# Fitting a nanobody to a Streptomyces STAS domain protein

The target is a STAS domain-containing protein from Streptomyces, or possibly one domain of it. The site is mostly helical and mixes hydrophobic, polar and charged residues.

Target sequence: MQRRDSDHHSLRIQHTLYPAAYLLRLIGDTHPTSHELAAAFQHADAWALPLIVDLSALGFGDEELLRRLLHAHRTGLTLIGPISDSFQRRLDTTGVTDLFTIRPTLDAALDSPGRGRR

Starting nanobody (the binder): QVQLQESGGGLVQAGGSLRLSCAASGSIFGIFKMGWYRQAPGKQRELLASILDNGRITYADSVKDRFTISRDNAKNTVYLQINSLKPEDTAVYYCNSIQFVEGDGVAFYWGQGTQVTVSS

Structure prediction before any mutation:
Amino acid sequence: MQRRDSDHHSLRIQHTLYPAAYLLRLIGDTHPTSHELAAAFQHADAWALPLIVDLSALGFGDEELLRRLLHAHRTGLTLIGPISDSFQRRLDTTGVTDLFTIRPTLDAALDSPGRGRR
Amino acid sequence: QVQLQESGGGLVQAGGSLRLSCAASGSIFGIFKMGWYRQAPGKQRELLASILDNGRITYADSVKDRFTISRDNAKNTVYLQINSLKPEDTAVYYCNSIQFVEGDGVAFYWGQGTQVTVSS
């Protein structure tokens, strides 16, 4: 396994398919040169299901993660918190915190999948 | 490609008011957020106010009693009314937007800024 390149690869991404939703769980930190994030969102999108992104084990989230979440928001996105202090600060300073639906648990997110309930 | 153009800055006496405008032009496919920031010499750029595509408005605590953001969706223009100005409000004021771009991307755009100078 070769993870020793100059970029820090501290991100793990878990994929889980549910009957009515696709879950991505992000564990660790994102970085601008990580291709794993882009690939994970593209793979999730291919299932054409509401997307749940679990951020409860995320530390640092960069601008690219925010761009991906904003893109996913338009087609149906639920986040699982708690949101790390650093990523919460990014949302707040960017002025977009209130765009996202954030649930405290996976069960809560699965009980209200997608964004069409409002 | 999108361009943001700020206007309405200038020199004003303490206690005075200004209305800043920011017009978005170009290939606009969908705006998630427009907002106002400022940066004083030697300081970090700070968010003052934002308005989201769902209508939600947020203000920084430091300005919420004196500043008002509004938008004209037909003109893709956002405004910042800045009242009861103090010398510490002296800064370059920047408009920002977050929007879709061609090819399903999301882009952050910044204006070039407009100077506000408050004399005592």
């Amino acid at each position: 396994m070769q993870r020793r390149d100059s970029d820090h690869h501290s991100l793990r991404i878990q994929h889980t398919l549910y009957p009515a939703a696709y879950l991505l769980r992000l564990i660790g930190d994102t970085h601008p040169t990580s291709h794993e994030l882009a690939a994970a969102f593209q793979h999730a999108d291919a299932w054409a299901l509401p997307l749940i992104v679990d951020l409860s084990a995320l530390g640092f989230g960069d601008e690219e993660l925010l761009r991906r979440l904003l893109h996913a928001h338009r087609t149906g996105l639920t986040l699982i918190g708690p949101i790390s202090d650093s990523f919460q600060r990014r949302l707040d300073t960017t002025g977009v915190t209130d765009l996202f639906t954030i649930r405290p648990t996976l069960d809560a997110a699965l009980d209200s999948p997608g964004r069409g309930r409002r | 490609q999108v361009q943001l153009q700020e206007s309405g800055g200038g020199l004003v006496q303490a206690g005075g008011s200004l209305r800043l405008s920011c017009a978005a032009s170009g290939s606009i496919f969908g705006i998630f957020k427009m907002g106002w920031y400022r940066q004083a010499p030697g300081k970090q750029r700070e968010l003052l106010a934002s308005i989201l595509d769902n209508g939600r408005i947020t203000y920084a605590d430091s300005v919420k009693d004196r500043f008002t953001i509004s938008r004209d969706n037909a003109k893709n223009t956002v405004y910042l009314q800045i009242n009861s100005l103090k010398p510490e409000d002296t800064a370059v004021y920047y408009c920002n937007s977050i929007q879709f771009v061609e090819g399903d991307g999301v882009a952050f755009y910044w204006g070039q800024g407009t100077q506000v100078t408050v004399s005592s």

Numbering runs sequentially along each chain and follows no antibody scheme. The site includes two stretches of the target, Leu66 to Arg74 and Asp92 to Leu99, the latter with the loop residue Gly95. All structures and binding effects here are computed rather than measured. Each round makes substitutions in the binder and compares the result with the current lead, the best design so far.

## Round 1

Problem: Does Val106Ala with Phe108Pro leave predicted binding better or worse than in the starting design?

Solution: Worse, so the starting design stays. In CDR3, Val106 packs against the target's Arg67, Leu70 and His71, while Phe108 covers Glu63, Leu66, Arg67 and Leu70. The variant has no reliable pose. Both replacements remove hydrophobic surface, and proline also constrains the backbone, so either could be responsible.

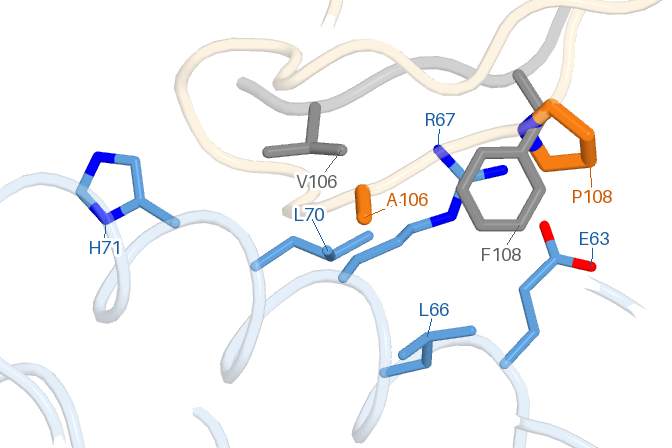
Val106Ala and Phe108Pro are laid onto the earlier pose near Arg67, Leu70 and His71, with old side chains gray, new ones orange and target residues blue. Here and below, any dashes link polar atoms that lie close in one sampled model; the text counts only contacts that most of the models share.

## Round 2

Problem: What does Val106Leu do to predicted binding?

Solution: It weakens it, and the lead stands. Besides packing, Val106 hydrogen-bonds through its backbone to the target's Arg67. Leucine is also hydrophobic, yet the variant cannot be placed with confidence. Valine's compact, branched shape may be what suits this spot.

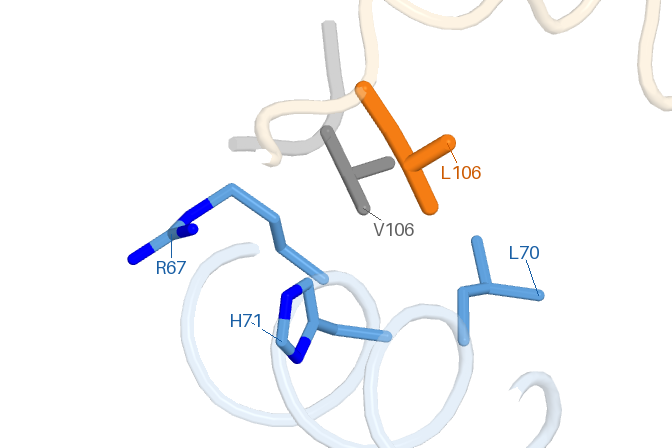
Val106Leu is shown with the target's Arg67, Leu70 and His71.

## Round 3

Problem: Is Lys33Gly with Arg56Phe likely to hurt the interaction?

Solution: Yes, predicted binding falls, and both are dropped. Lys33 in CDR1 hydrogen-bonds to the backbone of the target's Thr94 and packs on Val96, while Arg56 in CDR2 grazes Asp98. No dependable pose emerges. Losing lysine's contacts could matter, as could removing a positive charge near an aspartate.

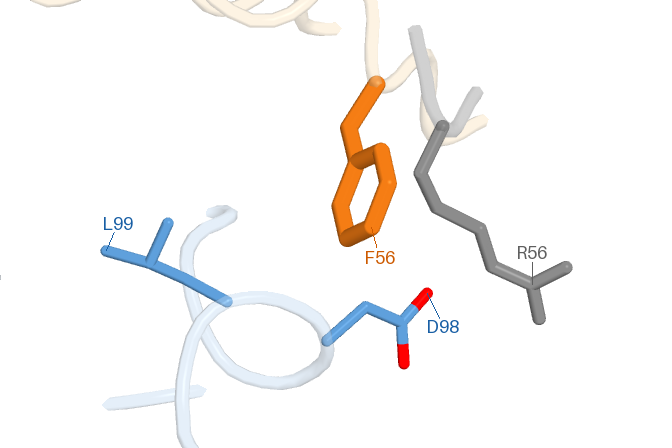
Arg56Phe is shown with the target's Asp98 and Leu99.

## Round 4

Problem: Is predicted binding preserved with Phe100Tyr?

Solution: It is preserved and improved, making this the current lead. Phe100 in CDR3 rests on the target's His71 and Arg74, whereas tyrosine rests on Arg74 alone. An aromatic ring suits arginine's flat charged group, but the added hydroxyl shows no hydrogen bond, and the contacts leave the gain unexplained.

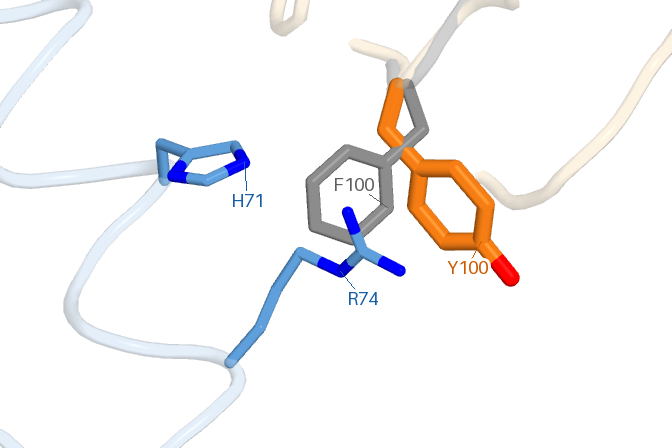
Phe100Tyr is shown with the target's His71 and Arg74.

## Round 5

Problem: How is predicted binding affected by Leu52Trp with Phe108Trp?

Solution: Very negatively, so neither is kept. Leu52 in CDR2 lies against the target's Asp98 and Leu99, and Phe108 now lies against Arg67 and Leu70. With two tryptophans the pose becomes uncertain, perhaps because one or both are too bulky.

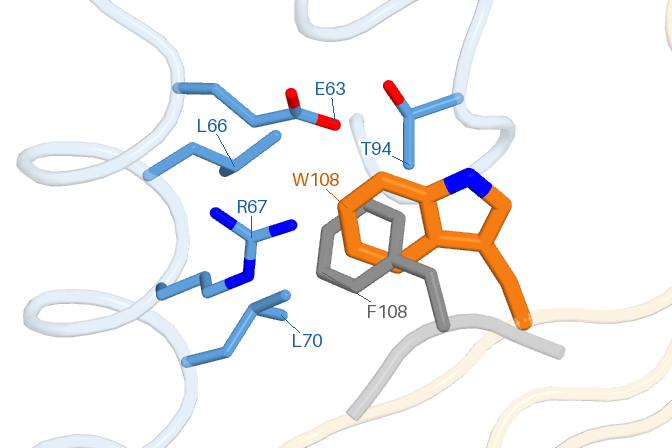
Phe108Trp is shown with the target's Glu63, Leu66, Arg67, Leu70 and Thr94.

## Round 6

Problem: Does Val106Gln with Ala107Gln leave predicted binding better or worse than in the current lead?

Solution: Far worse, and both are discarded. Val106 sits against the target's Arg67, Leu70 and His71, while its neighbor Ala107 only brushes Arg67. The variant has no trustworthy placement. Long polar side chains may fit poorly so close to this helix, though their separate effects are unknown.

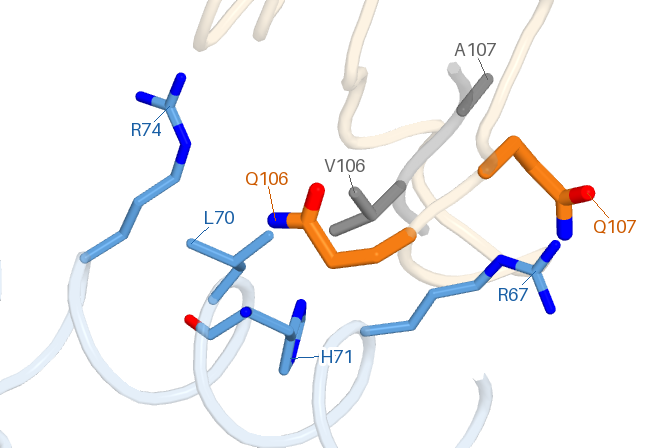
Val106Gln and Ala107Gln are shown with the target's Arg67, Leu70, His71 and Arg74.

## Round 7

Problem: What does Lys33Ala do to predicted binding?

Solution: It weakens it, leaving the lead unchanged. Alanine cannot make lysine's hydrogen bond to the target's Thr94 backbone, and the packing on Val96 dwindles to a light touch. Those losses plausibly explain the decline in this background.

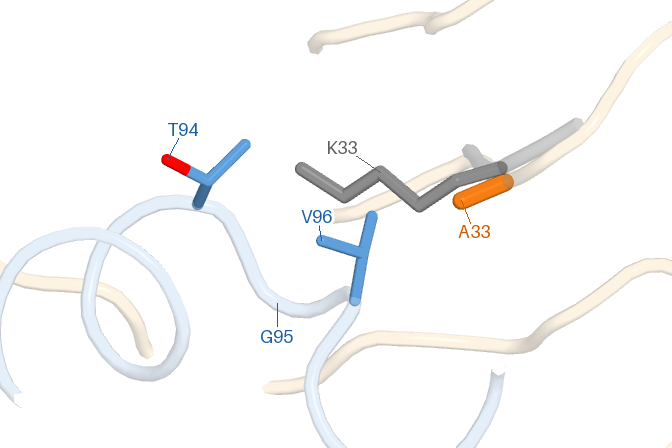
Lys33Ala is shown with the target's Thr94, Gly95 and Val96.

## Round 8

Problem: Is Glu102Ser likely to hurt the interaction?

Solution: Yes, predicted binding drops sharply, and glutamate stays. Glu102 in CDR3 has no steady target contact, yet the serine variant lacks a reliable pose. The contacts do not explain this, although an effect on loop shape or overall charge is possible.

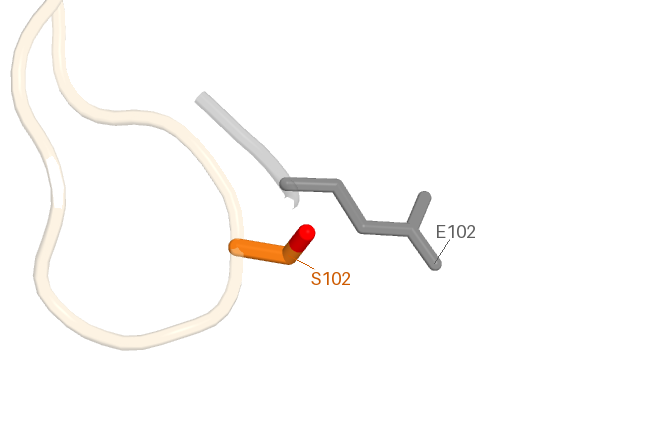
Glu102Ser is laid onto the earlier pose, with no target residue close enough to draw.

## Round 9

Problem: Is predicted binding preserved with Ile98Gln?

Solution: No, it is greatly reduced, so isoleucine stays. The binder's Ile98, in CDR3, lightly touches the target's Leu70, Thr94 and Val96. With glutamine, the pose is unresolved. A polar amide may be poorly accommodated in these largely hydrophobic surroundings.

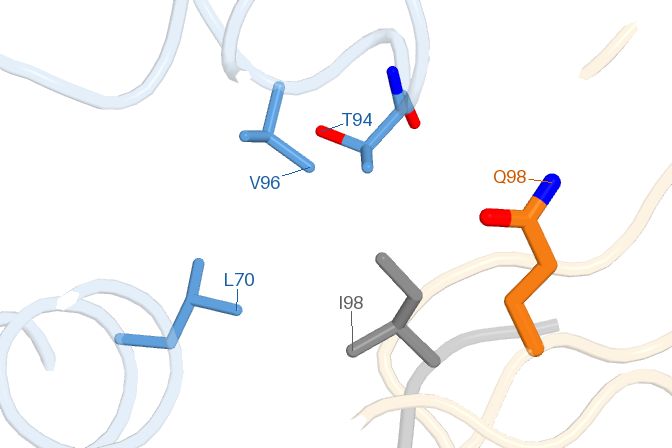
Ile98Gln is shown with the target's Leu70, Thr94 and Val96.

## Round 10

Problem: How is predicted binding affected by Phe32Ile with Lys33Ala?

Solution: Very positively, and this becomes the current lead. In CDR1, Phe32 packs on the target's His73 and Arg74, whereas Ile32 meets Leu70, a natural aliphatic partner. Ala33 again gives up the Thr94 hydrogen bond and only grazes Val96. Since Lys33Ala alone loses against the same lead in round 7, the gain points to Ile32, either by itself or in concert with its smaller neighbor.

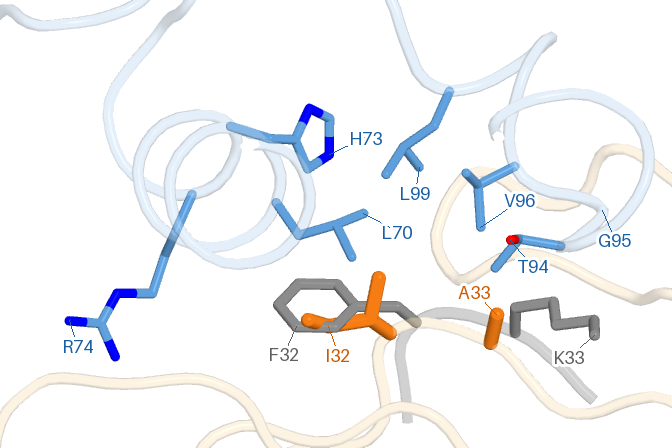
Phe32Ile and Lys33Ala are shown with target residues including Leu70, His73, Arg74, Thr94 and Val96.

## Round 11

Problem: Does Tyr100Phe with Ala107Gly leave predicted binding better or worse than in the current lead?

Solution: Better, and both are carried forward. Tyr100 by now packs on the target's His71 and Arg74, as does the restored phenylalanine. Ala107 has no steady contact, while Gly107 brushes Arg67. Elsewhere, the binder's Asp53 gains a hydrogen bond to His73. Glycine may let the loop settle differently, but neither substitution can be credited alone.

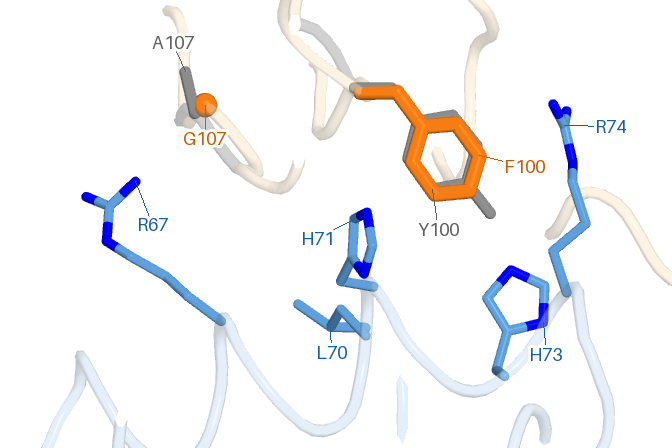
Tyr100Phe and Ala107Gly are shown with target residues including Arg67, His71, His73 and Arg74.

## Round 12

Problem: What does Ser50Leu do to predicted binding?

Solution: It weakens it, so serine stays. Ser50 in CDR2 packs on the target's Gly95 and hydrogen-bonds to its backbone, but leucine keeps only the packing. The binder's framework Tyr37 also loses its hydrogen bonds to the Thr93 and Thr94 backbone. The binder's Asp53 gains packing on His73 and a salt bridge to Arg74, and its Asn54 reaches Leu99, but these apparently cannot compensate.

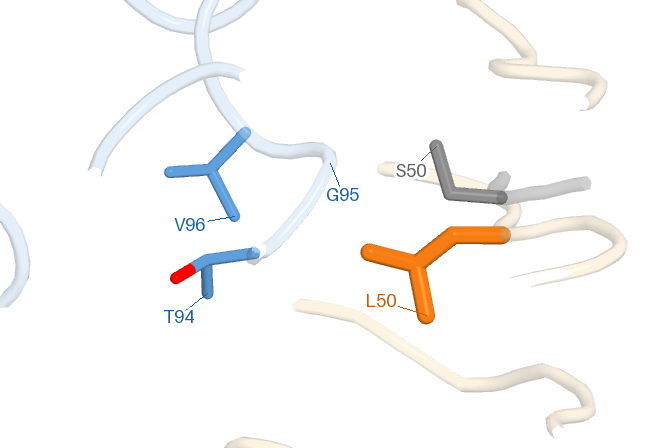
Ser50Leu is shown with the target's Thr94, Gly95 and Val96.

## Round 13

Problem: Is Val106Asp with Phe108Ile likely to hurt the interaction?

Solution: Yes, the predicted loss is large, and the lead holds. Both original residues pack on the target's Arg67 and Leu70, and the variant cannot be placed reliably. Aspartate might seem suited to Arg67, but it also brings charge toward Leu70, while isoleucine lacks phenylalanine's broad face. Either could be costly.

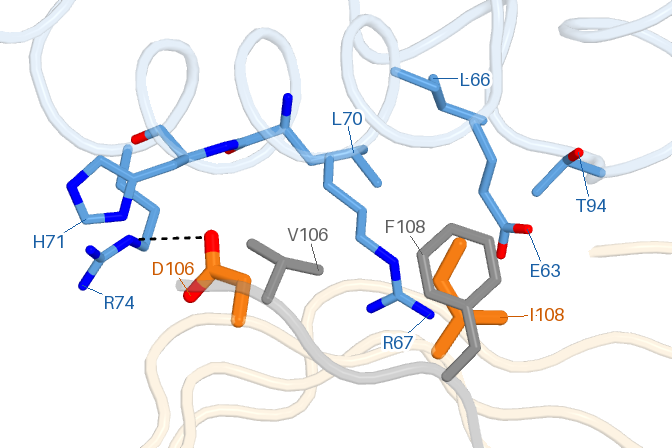
Val106Asp and Phe108Ile are shown with target residues including Leu66, Arg67, Leu70 and His71.

## Round 14

Problem: Is predicted binding preserved with Asp53His and Asp104Gln?

Solution: No, it is reduced, and both are dropped. In CDR2, Asp53's hydrogen bond to the target's His73 gives way to faint contact with His73 and Leu99. In CDR3, Gln104 only skims His71, where aspartate packs. The binder's Asn54 also loses its bond to the Asp98 backbone. New packing between the binder's Leu47 and Thr93 seems too little to offset this.

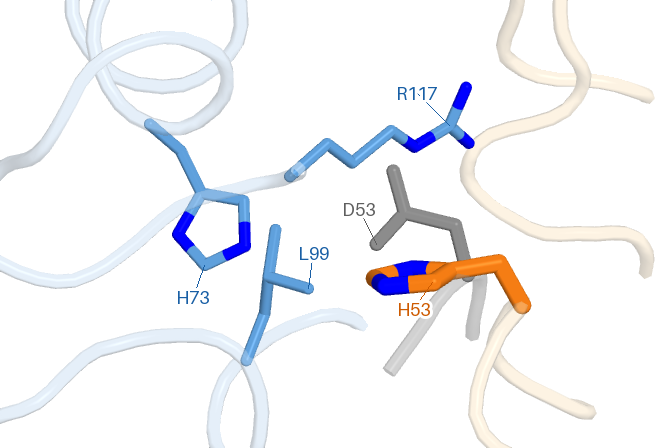
Asp53His is shown with the target's His73, Leu99 and Arg117.

## Round 15

Problem: How is predicted binding affected by Ser50Tyr with Phe100Gln?

Solution: Very negatively, so neither is kept. Ser50 bonds to the target's Gly95 backbone, Phe100 covers His71 and Arg74, and replacing both leaves no convincing pose. Tyrosine may crowd Gly95, and glutamine removes a ring from the helix, but the two effects cannot be separated.

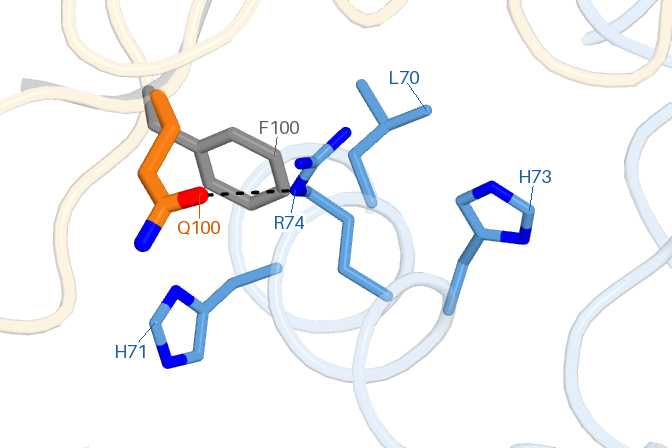
Phe100Gln is shown with the target's Leu70, His71, His73 and Arg74.

## Round 16

Problem: Does Phe108Asp leave predicted binding better or worse than in the current lead?

Solution: Far worse, and phenylalanine stays. Its packing on the target's Arg67 and Leu70 disappears, and aspartate sits close to the negatively charged Glu63. Lost hydrophobic contact and charge repulsion probably both contribute.

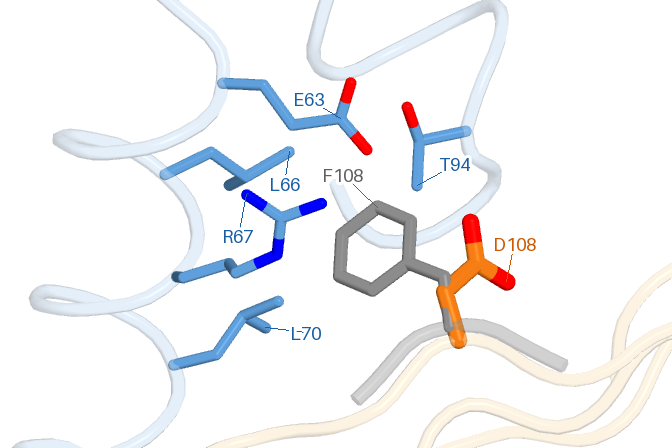
Phe108Asp is shown with the target's Glu63, Leu66, Arg67, Leu70 and Thr94.

## Round 17

Problem: What does Asn54Met do to predicted binding?

Solution: It weakens it, so asparagine stays. Asn54 in CDR2 hydrogen-bonds to the backbone of the target's Asp98, while methionine, with no side-chain donor, hardly reaches that residue. The binder's Asp53 loses its bond to His73 too, suggesting that these neighboring contacts support each other.

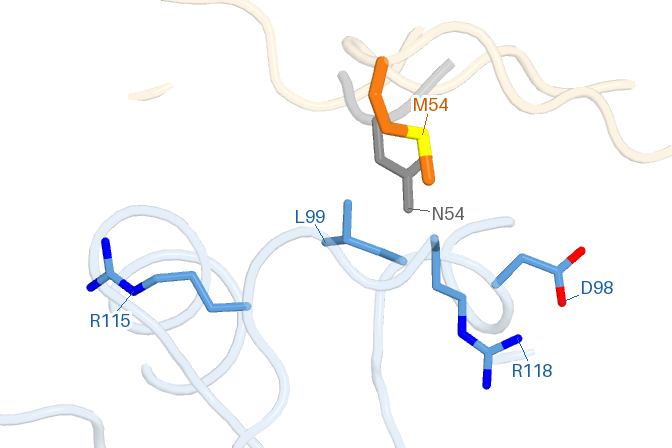
Asn54Met is shown with the target's Asp98, Leu99, Arg115 and Arg118.

## What the predictions favor

The best design is the lead from round 11, which differs from the start by Phe32Ile, Lys33Ala and Ala107Gly. Its modelled interface is confident, and it is predicted to bind far better than the starting nanobody.

Final sequence: QVQLQESGGGLVQAGGSLRLSCAASGSIFGIIAMGWYRQAPGKQRELLASILDNGRITYADSVKDRFTISRDNAKNTVYLQINSLKPEDTAVYYCNSIQFVEGDGVGFYWGQGTQVTVSS

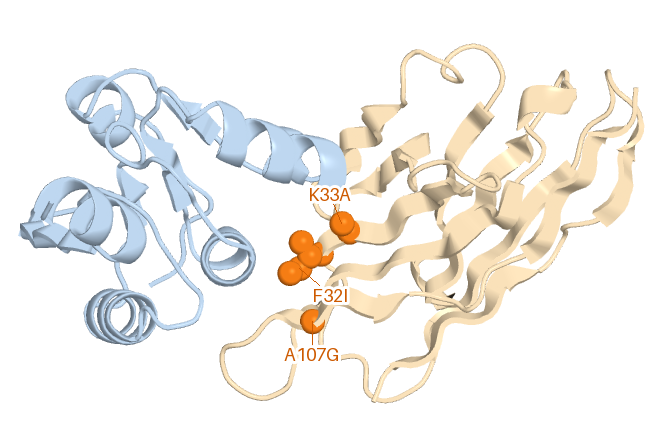
The final complex has the target in pale blue and the binder in pale orange, with side chains that differ from the start as orange spheres.

Along the target's Arg67, Leu70, His71 and Arg74, the predictions favor well-fitted hydrophobic side chains. These are the binder's Ile32, paired with Ala33, the compact Val106, and rings at 100 and 108. Phenylalanine or tyrosine can serve at 100, while every variant replacing Phe108 fares worse. The binder's Asp104 adds packing on His71, and Gly107 accompanies a gain without being tested alone.

From the target's Thr93 to Leu99, they favor hydrogen bonds to the backbone: the binder's Tyr37 to Thr93 and Thr94, Ser50 to Gly95, and Asn54 and Arg56 to Asp98. The binder's Leu52 supplies hydrophobic packing on Val96, Asp98 and Leu99, and its Asp53 bonds to His73 on the other stretch.

The predictions argue against negative charge at binder position 108, bulk at 50, replacing Val106 even with leucine, and trading Asn54 for a hydrophobic residue. They also favor keeping the binder's Ile98 and Glu102, whose replacement is costly despite little or no direct contact.